The target was the Formin 2 domain-containing protein from Cellulophaga.

Target sequence: MALRIDHINNFMEVKGNLNSQNMKALKSHIDYYLKGNEKLILSLDNVNNIMYSSAKQLEQLYIKVAKNNKVLAIVGQENKQIASIMEMSNTSYIFSNDRV

Starting minibinder sequence: EITIVLMLPEGVDVNEVKKYLPPGTTLFIYPKSMLKEVVRELLEKYSEYLKDEDSTVILVIPELLGGSGDIKLTFIPFKNKEEIEEYLEEIESQ

The predicted pose of the binder on its target:
């Protein structure tokens, strides 16, 4: 399944497989949105797979956003299809319960 | 190199969609009704859009949500010919 990013207001949902190449597109859209906005909710609930390198890239983006005093609220901790990669890469801590 | 292919439905103001698109990209705009034809062209001419590993084509499909007036944007990035082929097969099977 090709990657899809659905964006409505301050909410983005990622669907499909997240890899190093399409992570670049996701980062670009998140960075651009947060230039003019304070908070974005990013849902990984429907991600089918994430590569280890993509999990680390997502962590770096999360840290960058926090460093800039903005909020990237990442949800999807209950998604079993990515849980082991997020745990193995030590990135599970970036998940939030803030769905609003 | 990011190339954006915008499939614009009737009734959607292109300027509202552009607010969500990074500047400095190459932008092509087509009517949403031409989705299959545009994807076939992307596949046929993929080497013009995907010259190297740093090149990406992003298909952007806006949708007006009834009742609220909000615009939902679906972004579908393609890195290579195979991803375009997979998407074309998906939309032609519907």

However plausible they may seem, all structures and binding effects described here were computed rather than measured.

## Mutant 1: P23A/L73F

The binder edits P23A/L73F were predicted to be deleterious relative to the starting design, which remained the incumbent, or best design so far. P23, in a binder loop, had rested against target Y32, a ring that the smaller alanine scarcely reached. In the binder's fourth strand, F73 kept the backbone hydrogen bonding of L73 to target H7. Elsewhere, binder E90 lost its salt bridge to target R4 and binder K72 approached that like-charged residue, so several changes may have contributed.

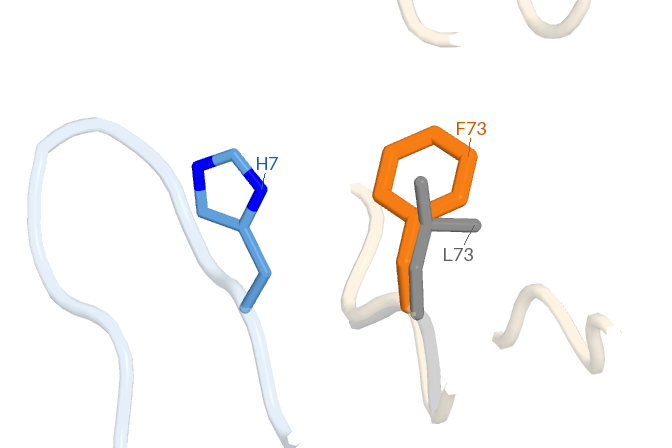
L73F beside target H7, with the old side chain in gray, the new one in orange and target residues in blue. Throughout, dashed lines are the polar contacts of just the one model drawn; the text goes by what most predictions agree on, which may be fewer bonds.

## Mutant 2: Y30F/L73E/K79R

Y30F/L73E/K79R was expected to be a weaker binder and was not retained. Position 30 had no stable target contact with either ring, and E73 preserved the backbone pairing with target H7. In the loop after the fourth strand, R79 still lay against target Q21 but lacked the hydrogen bond that lysine had made to it, one possible source of the decline.

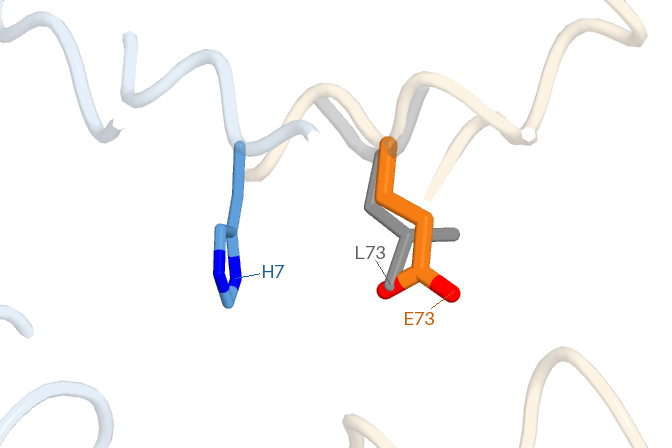
L73E beside target H7.

## Mutant 3: I76V/K79F

With I76V/K79F, the design was expected to be a much stronger binder, and it became the incumbent. Position 76 only grazed target L3 and R4, before and after. F79 gave up the hydrogen bond to target Q21 but spread its contact across both Q21 and N22. A flat ring can cover such amide side chains with less loss of flexibility than lysine, making K79F the likelier contributor, although it was not tested alone.

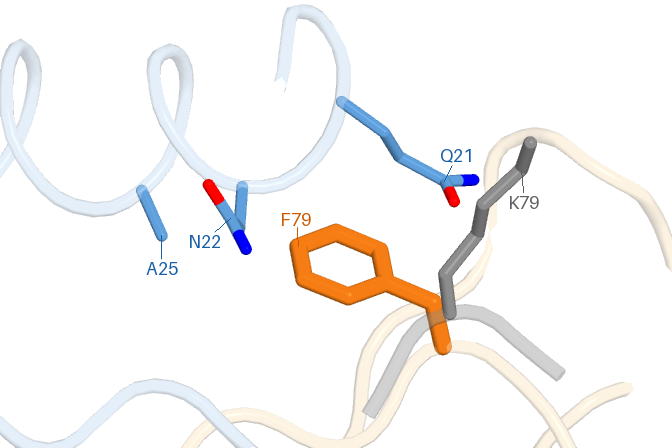
K79F with target Q21, N22 and A25.

## Mutant 4: L21F/D70Y/K72R

The combination L21F/D70Y/K72R was predicted to be deleterious and was discarded. Binder L21 had formed a backbone hydrogen bond to target Y32, which F21 only brushed. Y70 lay against target I8 and N9 but lacked the aspartate's hydrogen bond to N9, while R72 kept contact with target I8 and lost the salt bridge to target D6. The added bulk apparently did not compensate for these polar interactions.

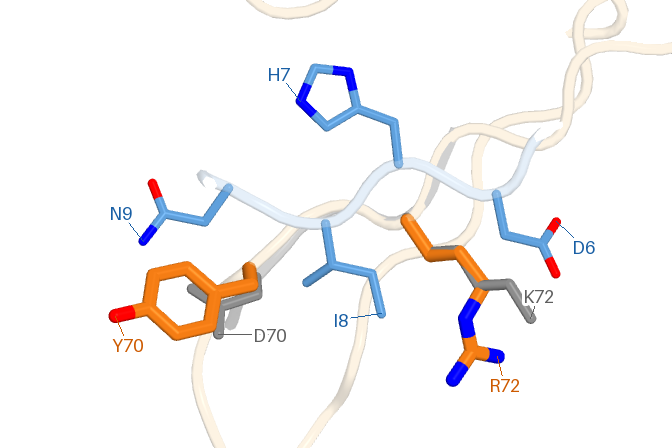
K72R and D70Y with target D6, H7, I8 and N9.

## Mutant 5: L73E/V76I/P77Y

L73E/V76I/P77Y was predicted to be beneficial, and all three edits were carried forward. Proline has no backbone NH to donate, and its replacement by Y77 extended the strand pairing to target L3. The tyrosine also kept the contacts with target L3 and A25, and reached target H29 through both packing and a hydrogen bond. The restored I76 settled against target R4, while E73 left the pairing with target H7 intact. Nearby, binder F78 met target A2 and binder E53 gained a backbone hydrogen bond with target Q21. P77Y offered the clearest structural explanation, though its effect was not isolated.

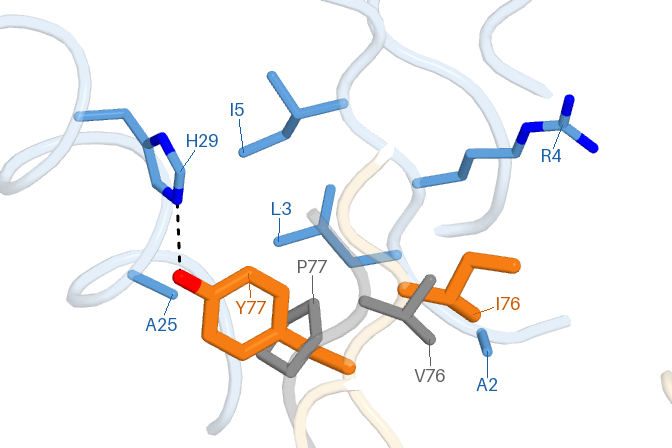
P77Y and V76I with target A2, L3, R4, I5, A25 and H29.

## Mutant 6: K18L/Y20K

K18L/Y20K, in the binder's first helix, was expected to give a stronger binder and became the incumbent. Position 18 made no lasting target contact in either form, and K20 retained little of the tyrosine's contact with target Y32. The contacts did not explain the gain.

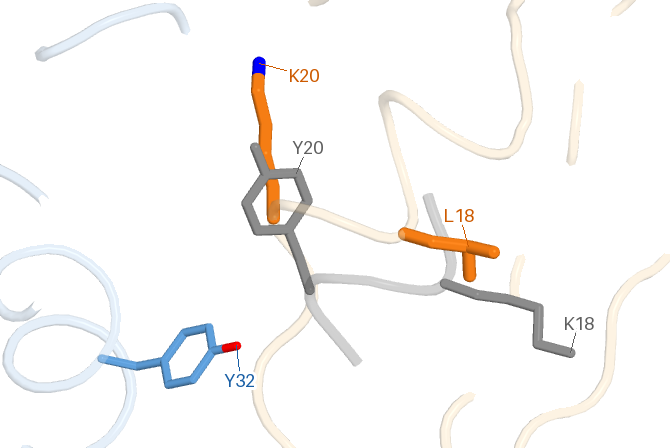
Y20K and K18L with target Y32.

## Mutant 7: L21F/L65V

A weaker binder was expected from L21F/L65V, so the incumbent stood. V65, in the third strand, still met target I8 as leucine had. F21 lost the leucine's marginal contact with target Y32, and binder P23 also came away from that ring. Since L21F had appeared in mutant 4 as well, a bulky side chain here may have disturbed the loop.

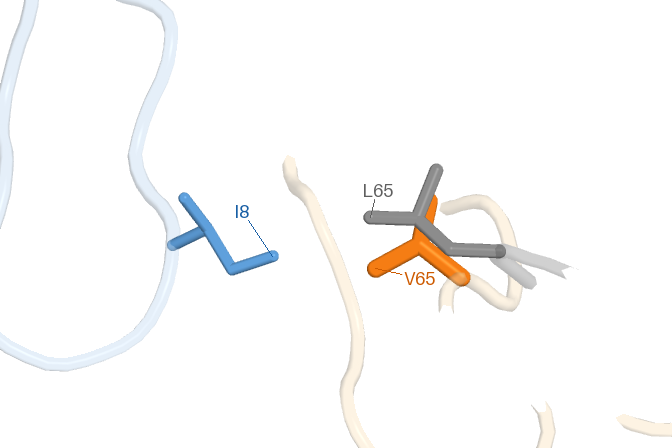
L65V beside target I8.

## Mutant 8: P23A/Y77D

P23A/Y77D was predicted to be strongly deleterious and was rejected. The complex could not be modelled with confidence, so the new contacts were unknown. The edits removed the proline that met target Y32 and the aromatic ring that lay against target L3 and A25 and bonded to H29. A short, charged aspartate would plausibly suit that largely nonpolar surface poorly.

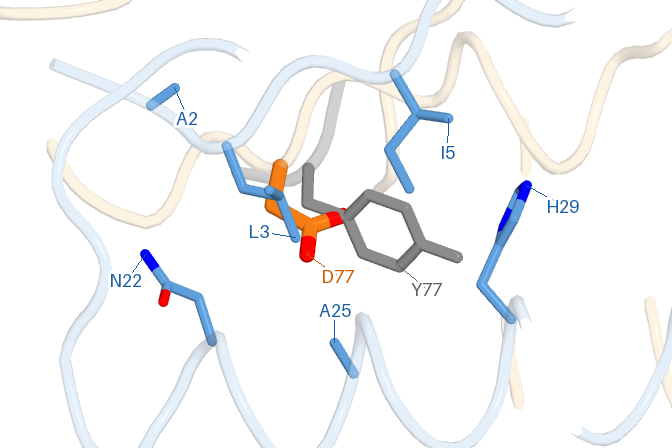
Y77D laid onto the incumbent's pose, with target A2, L3, I5, N22, A25 and H29.

## Mutant 9: P22Q/L65Y/I76M

The prediction for P22Q/L65Y/I76M was neutral, leaving the incumbent in place. Y65 and M76 preserved the contacts with target I8 and R4, respectively, suggesting that both sites accepted other large, uncharged side chains. Binder Q22 met target Y32 more fully than proline had, while the salt bridge from binder E90 to target R4 disappeared, with no evident net effect.

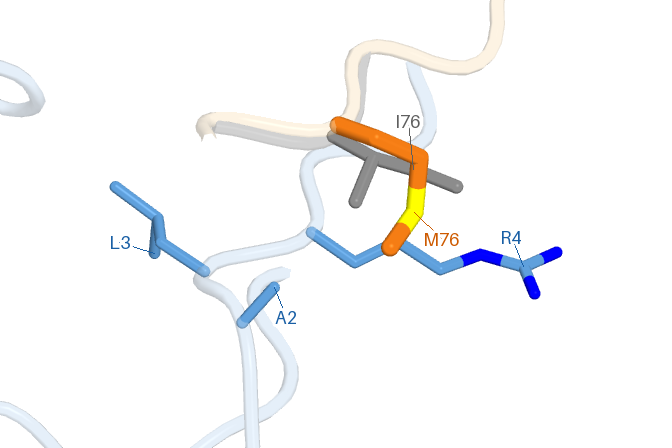
I76M with target A2, L3 and R4.

## Mutant 10: T74R/F79S/E86I

T74R/F79S/E86I was expected to be a much weaker binder and was dropped. T74 had lain against target R4 and hydrogen-bonded to target D6. Arginine formed a salt bridge with D6, but lost the R4 contact and brought its positive charge near target K15. S79 was too small to cover target Q21 and N22, and I86, in the third helix, stayed peripheral. Both repulsion and lost packing could have contributed.

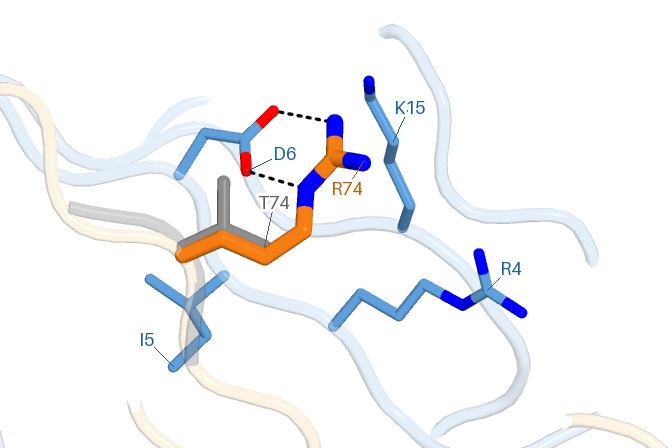
T74R with target R4, I5, D6 and K15.

## Mutant 11: K20R/E86L

K20R/E86L was predicted to be neutral and was not adopted. K20 had only skimmed target Y32, and R20 made no stable contact. E86 had been at the fringe of target M1 and A2, and L86 remained just within reach of M1. Little was therefore exchanged at the interface.

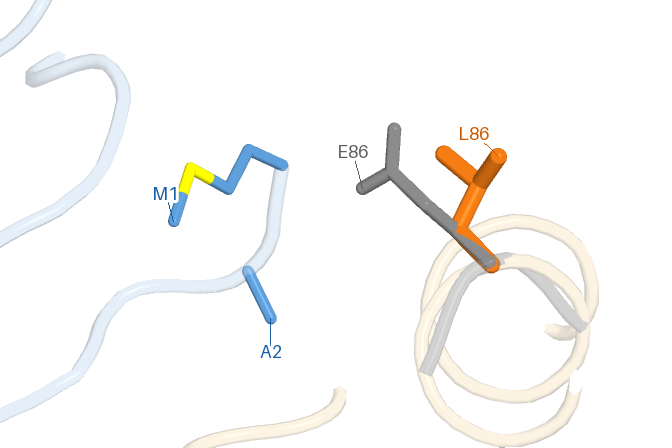
E86L with target M1 and A2.

## Mutant 12: E53Y/E86I

For E53Y/E86I, the predicted effect was strongly deleterious, and the incumbent was kept. Y53 lost the backbone hydrogen bond between its loop and target Q21, I86 had no lasting target contact, and binder P23 left target Y32. Leucine had been tolerated at position 86, so losing the glutamate seemed an insufficient explanation. The β-branched isoleucine, which suits helices less well, or the altered loop may have been responsible.

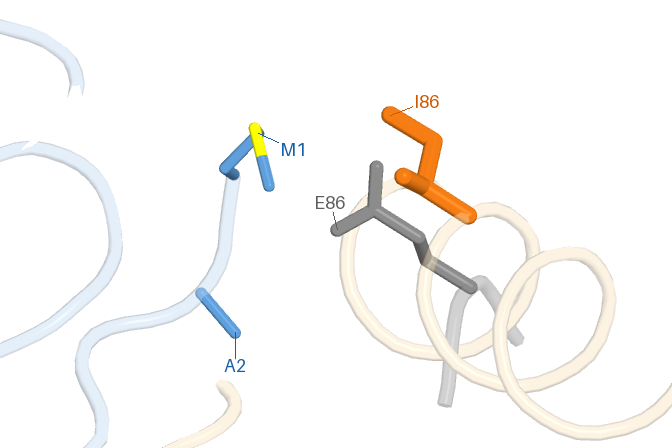
E86I with target M1 and A2.

## Mutant 13: K19R/F79E/Y87W

K19R/F79E/Y87W was expected to bind much more weakly and was set aside. E79 kept contact with target Q21 and N22 and added hydrogen bonds to target N19 and the N22 backbone, but these may not have repaid the cost of partly burying a charge. Binder R19 remained marginal to target Y32. W87 lost the tyrosine's faint contact with target R4, which also lost its salt bridge to binder E90 and gained binder K72 as a like-charged neighbor.

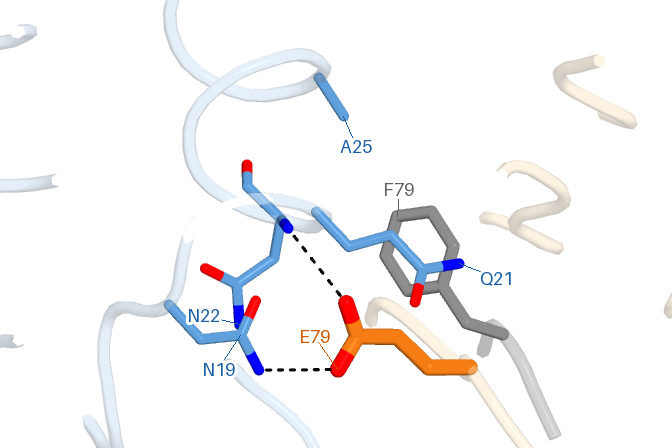
F79E with target N19, Q21, N22 and A25.

## Mutant 14: E73T/Y87Q

A neutral effect was predicted for E73T/Y87Q, and the incumbent was unchanged. T73 maintained the pairing with target H7, as expected of an interaction made through the backbone. Q87 no longer brushed target R4. As in mutant 9, the salt bridge between binder E90 and target R4 vanished without a net penalty, suggesting that it was dispensable.

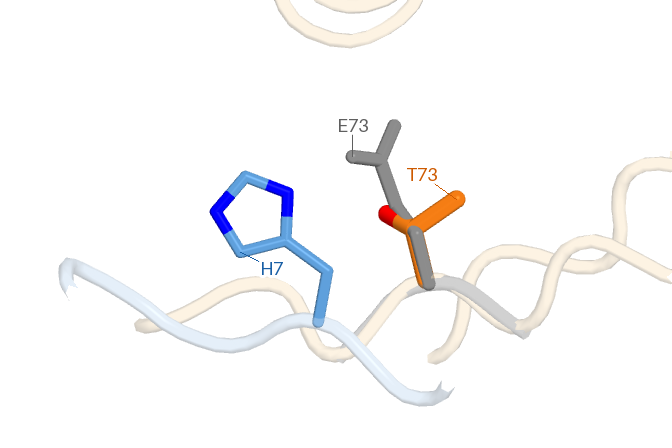
E73T beside target H7.

## Mutant 15: F75E/E86M/Y87F

F75E/E86M/Y87F was predicted to be deleterious and was not kept. E75 preserved the backbone pairing with target I5 but replaced the ring's packing against target H29 with a hydrogen bond. M86 and F87 stayed at the margins of target M1 and R4, respectively. The likeliest reading was that a carboxylate substituted poorly for an aromatic ring in the middle of the interface.

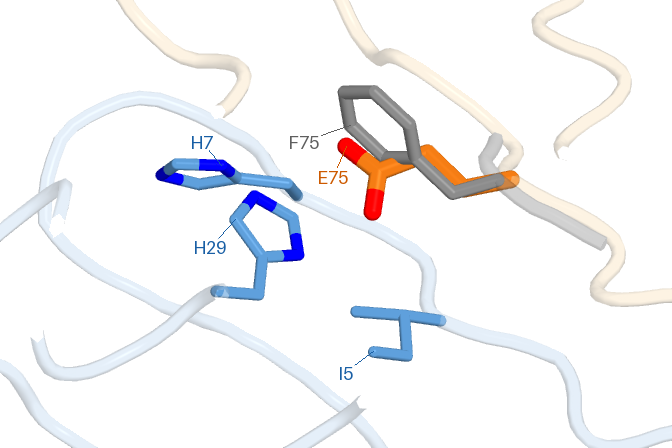
F75E with target I5, H7 and H29.

## Mutant 16: L65D/F79A

L65D/F79A was expected to yield a weaker binder and was discarded. D65 lost the leucine's contact with the hydrophobic target I8. A79 only grazed target Q21 and no longer reached N22. Both edits removed nonpolar surface from the interface, and their effects could not be separated.

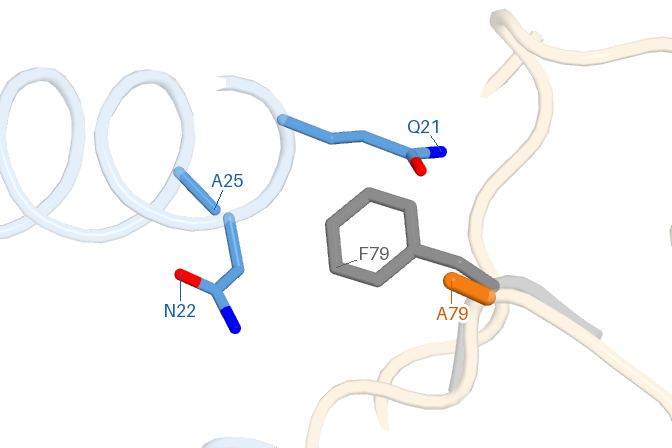
F79A with target Q21, N22 and A25.

## Mutant 17: G11D/L21V/F79R

A much weaker binder was expected with G11D/L21V/F79R, which left the incumbent standing. Position 11 made no stable target contact, though replacing a loop glycine can strain a backbone. V21 drew away from target Y32, as did binder P23. R79 lay against target Q21 alone, as in mutant 2, again lacking the phenylalanine's coverage of N22.

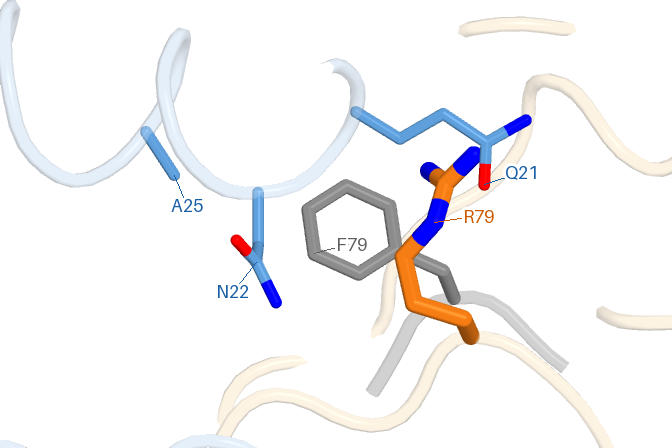
F79R with target Q21, N22 and A25.

## Mutant 18: E53K/E73L/E90P

The edits E53K/E73L/E90P were predicted to be strongly deleterious and were rejected. K53 lost the backbone hydrogen bond to target Q21, whereas L73 kept the pairing with target H7. P90 abolished the salt bridge to target R4, and binder I76 also lost contact with that arginine. Because the bridge had seemed dispensable, distortion of the third helix by proline or the change at position 53 was a more plausible cause. Removing three acidic side chains may also have mattered, as binder K72 now approached target R4.

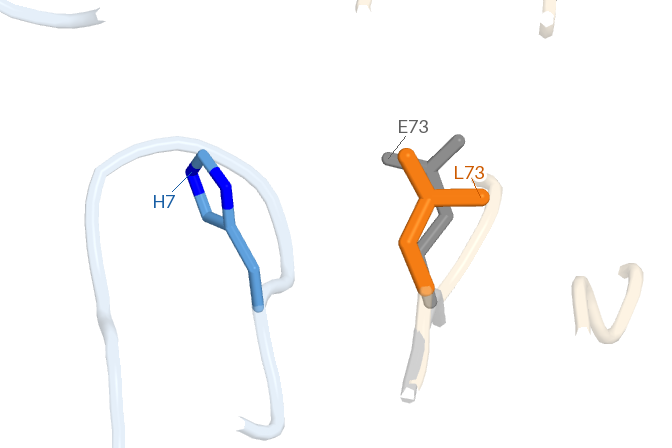
E73L beside target H7.

## Mutant 19: P22V/F79G

P22V/F79G was expected to be a weaker binder and was not retained. Binder V22 made fuller contact with target Y32 than proline had, but G79, with no side chain, kept only a trace of contact with target Q21. The loss of the ring probably outweighed any gain.

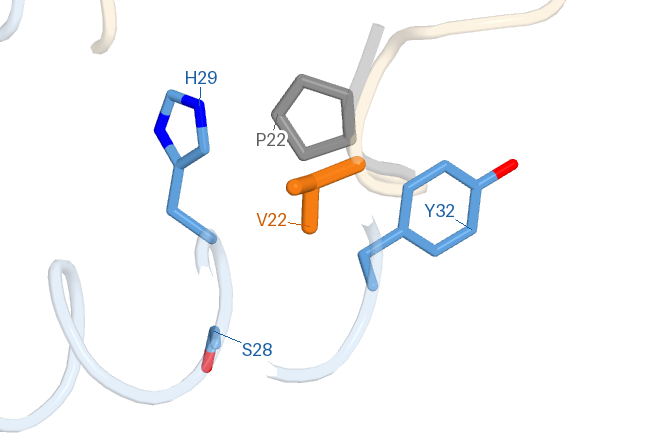
P22V with target S28, H29 and Y32.

## The final design and the target's preferences

The best design overall was mutant 6, which carried K18L/Y20K/L73E/P77Y/K79F relative to the start. It was expected to be a much stronger binder than the starting design, and its interface was modelled with confidence.

Final sequence: EITIVLMLPEGVDVNEVLKKLPPGTTLFIYPKSMLKEVVRELLEKYSEYLKDEDSTVILVIPELLGGSGDIKETFIYFFNKEEIEEYLEEIESQ

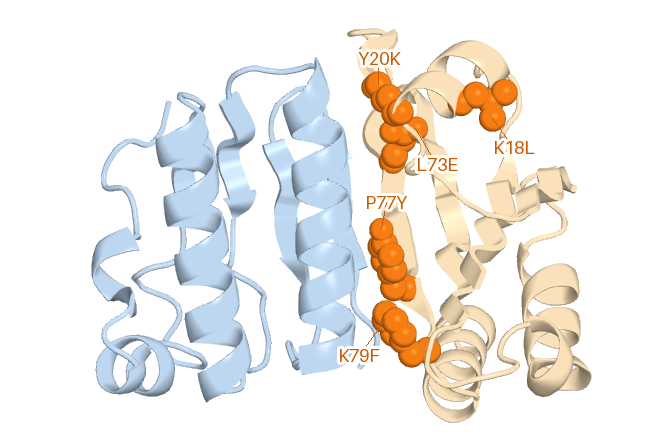
The whole final complex, with the target in pale blue, the binder in pale orange and the side chains that differ from the start as orange spheres.

The predictions favored a binder strand paired along the target's N-terminal segment, with backbone hydrogen bonds from positions 73, 75 and 77 to target H7, I5 and L3. Position 73 accepted glutamate or threonine, whereas aromatic side chains were preferred further along: F75 against target H29, Y77 across target L3, A25 and H29, and F79 over target Q21 and N22. Every mutant that replaced one of these rings with a small or charged residue was predicted to bind more weakly, even when it gained hydrogen bonds, although each also carried other edits.

Around this core, the predictions favored K72 and T74 beside target D6, a large uncharged residue at 65 against target I8, isoleucine or methionine at 76 against target R4, and retention of E53 near target Q21 and of L21 and P23 near target Y32. The salt bridge from binder E90 appeared optional. Features associated with weaker predicted binding, and so best avoided, were positive charge brought close to target R4 or K15, isoleucine or proline introduced into the third helix, and above all the loss of aromatic side chains at 75, 77 and 79.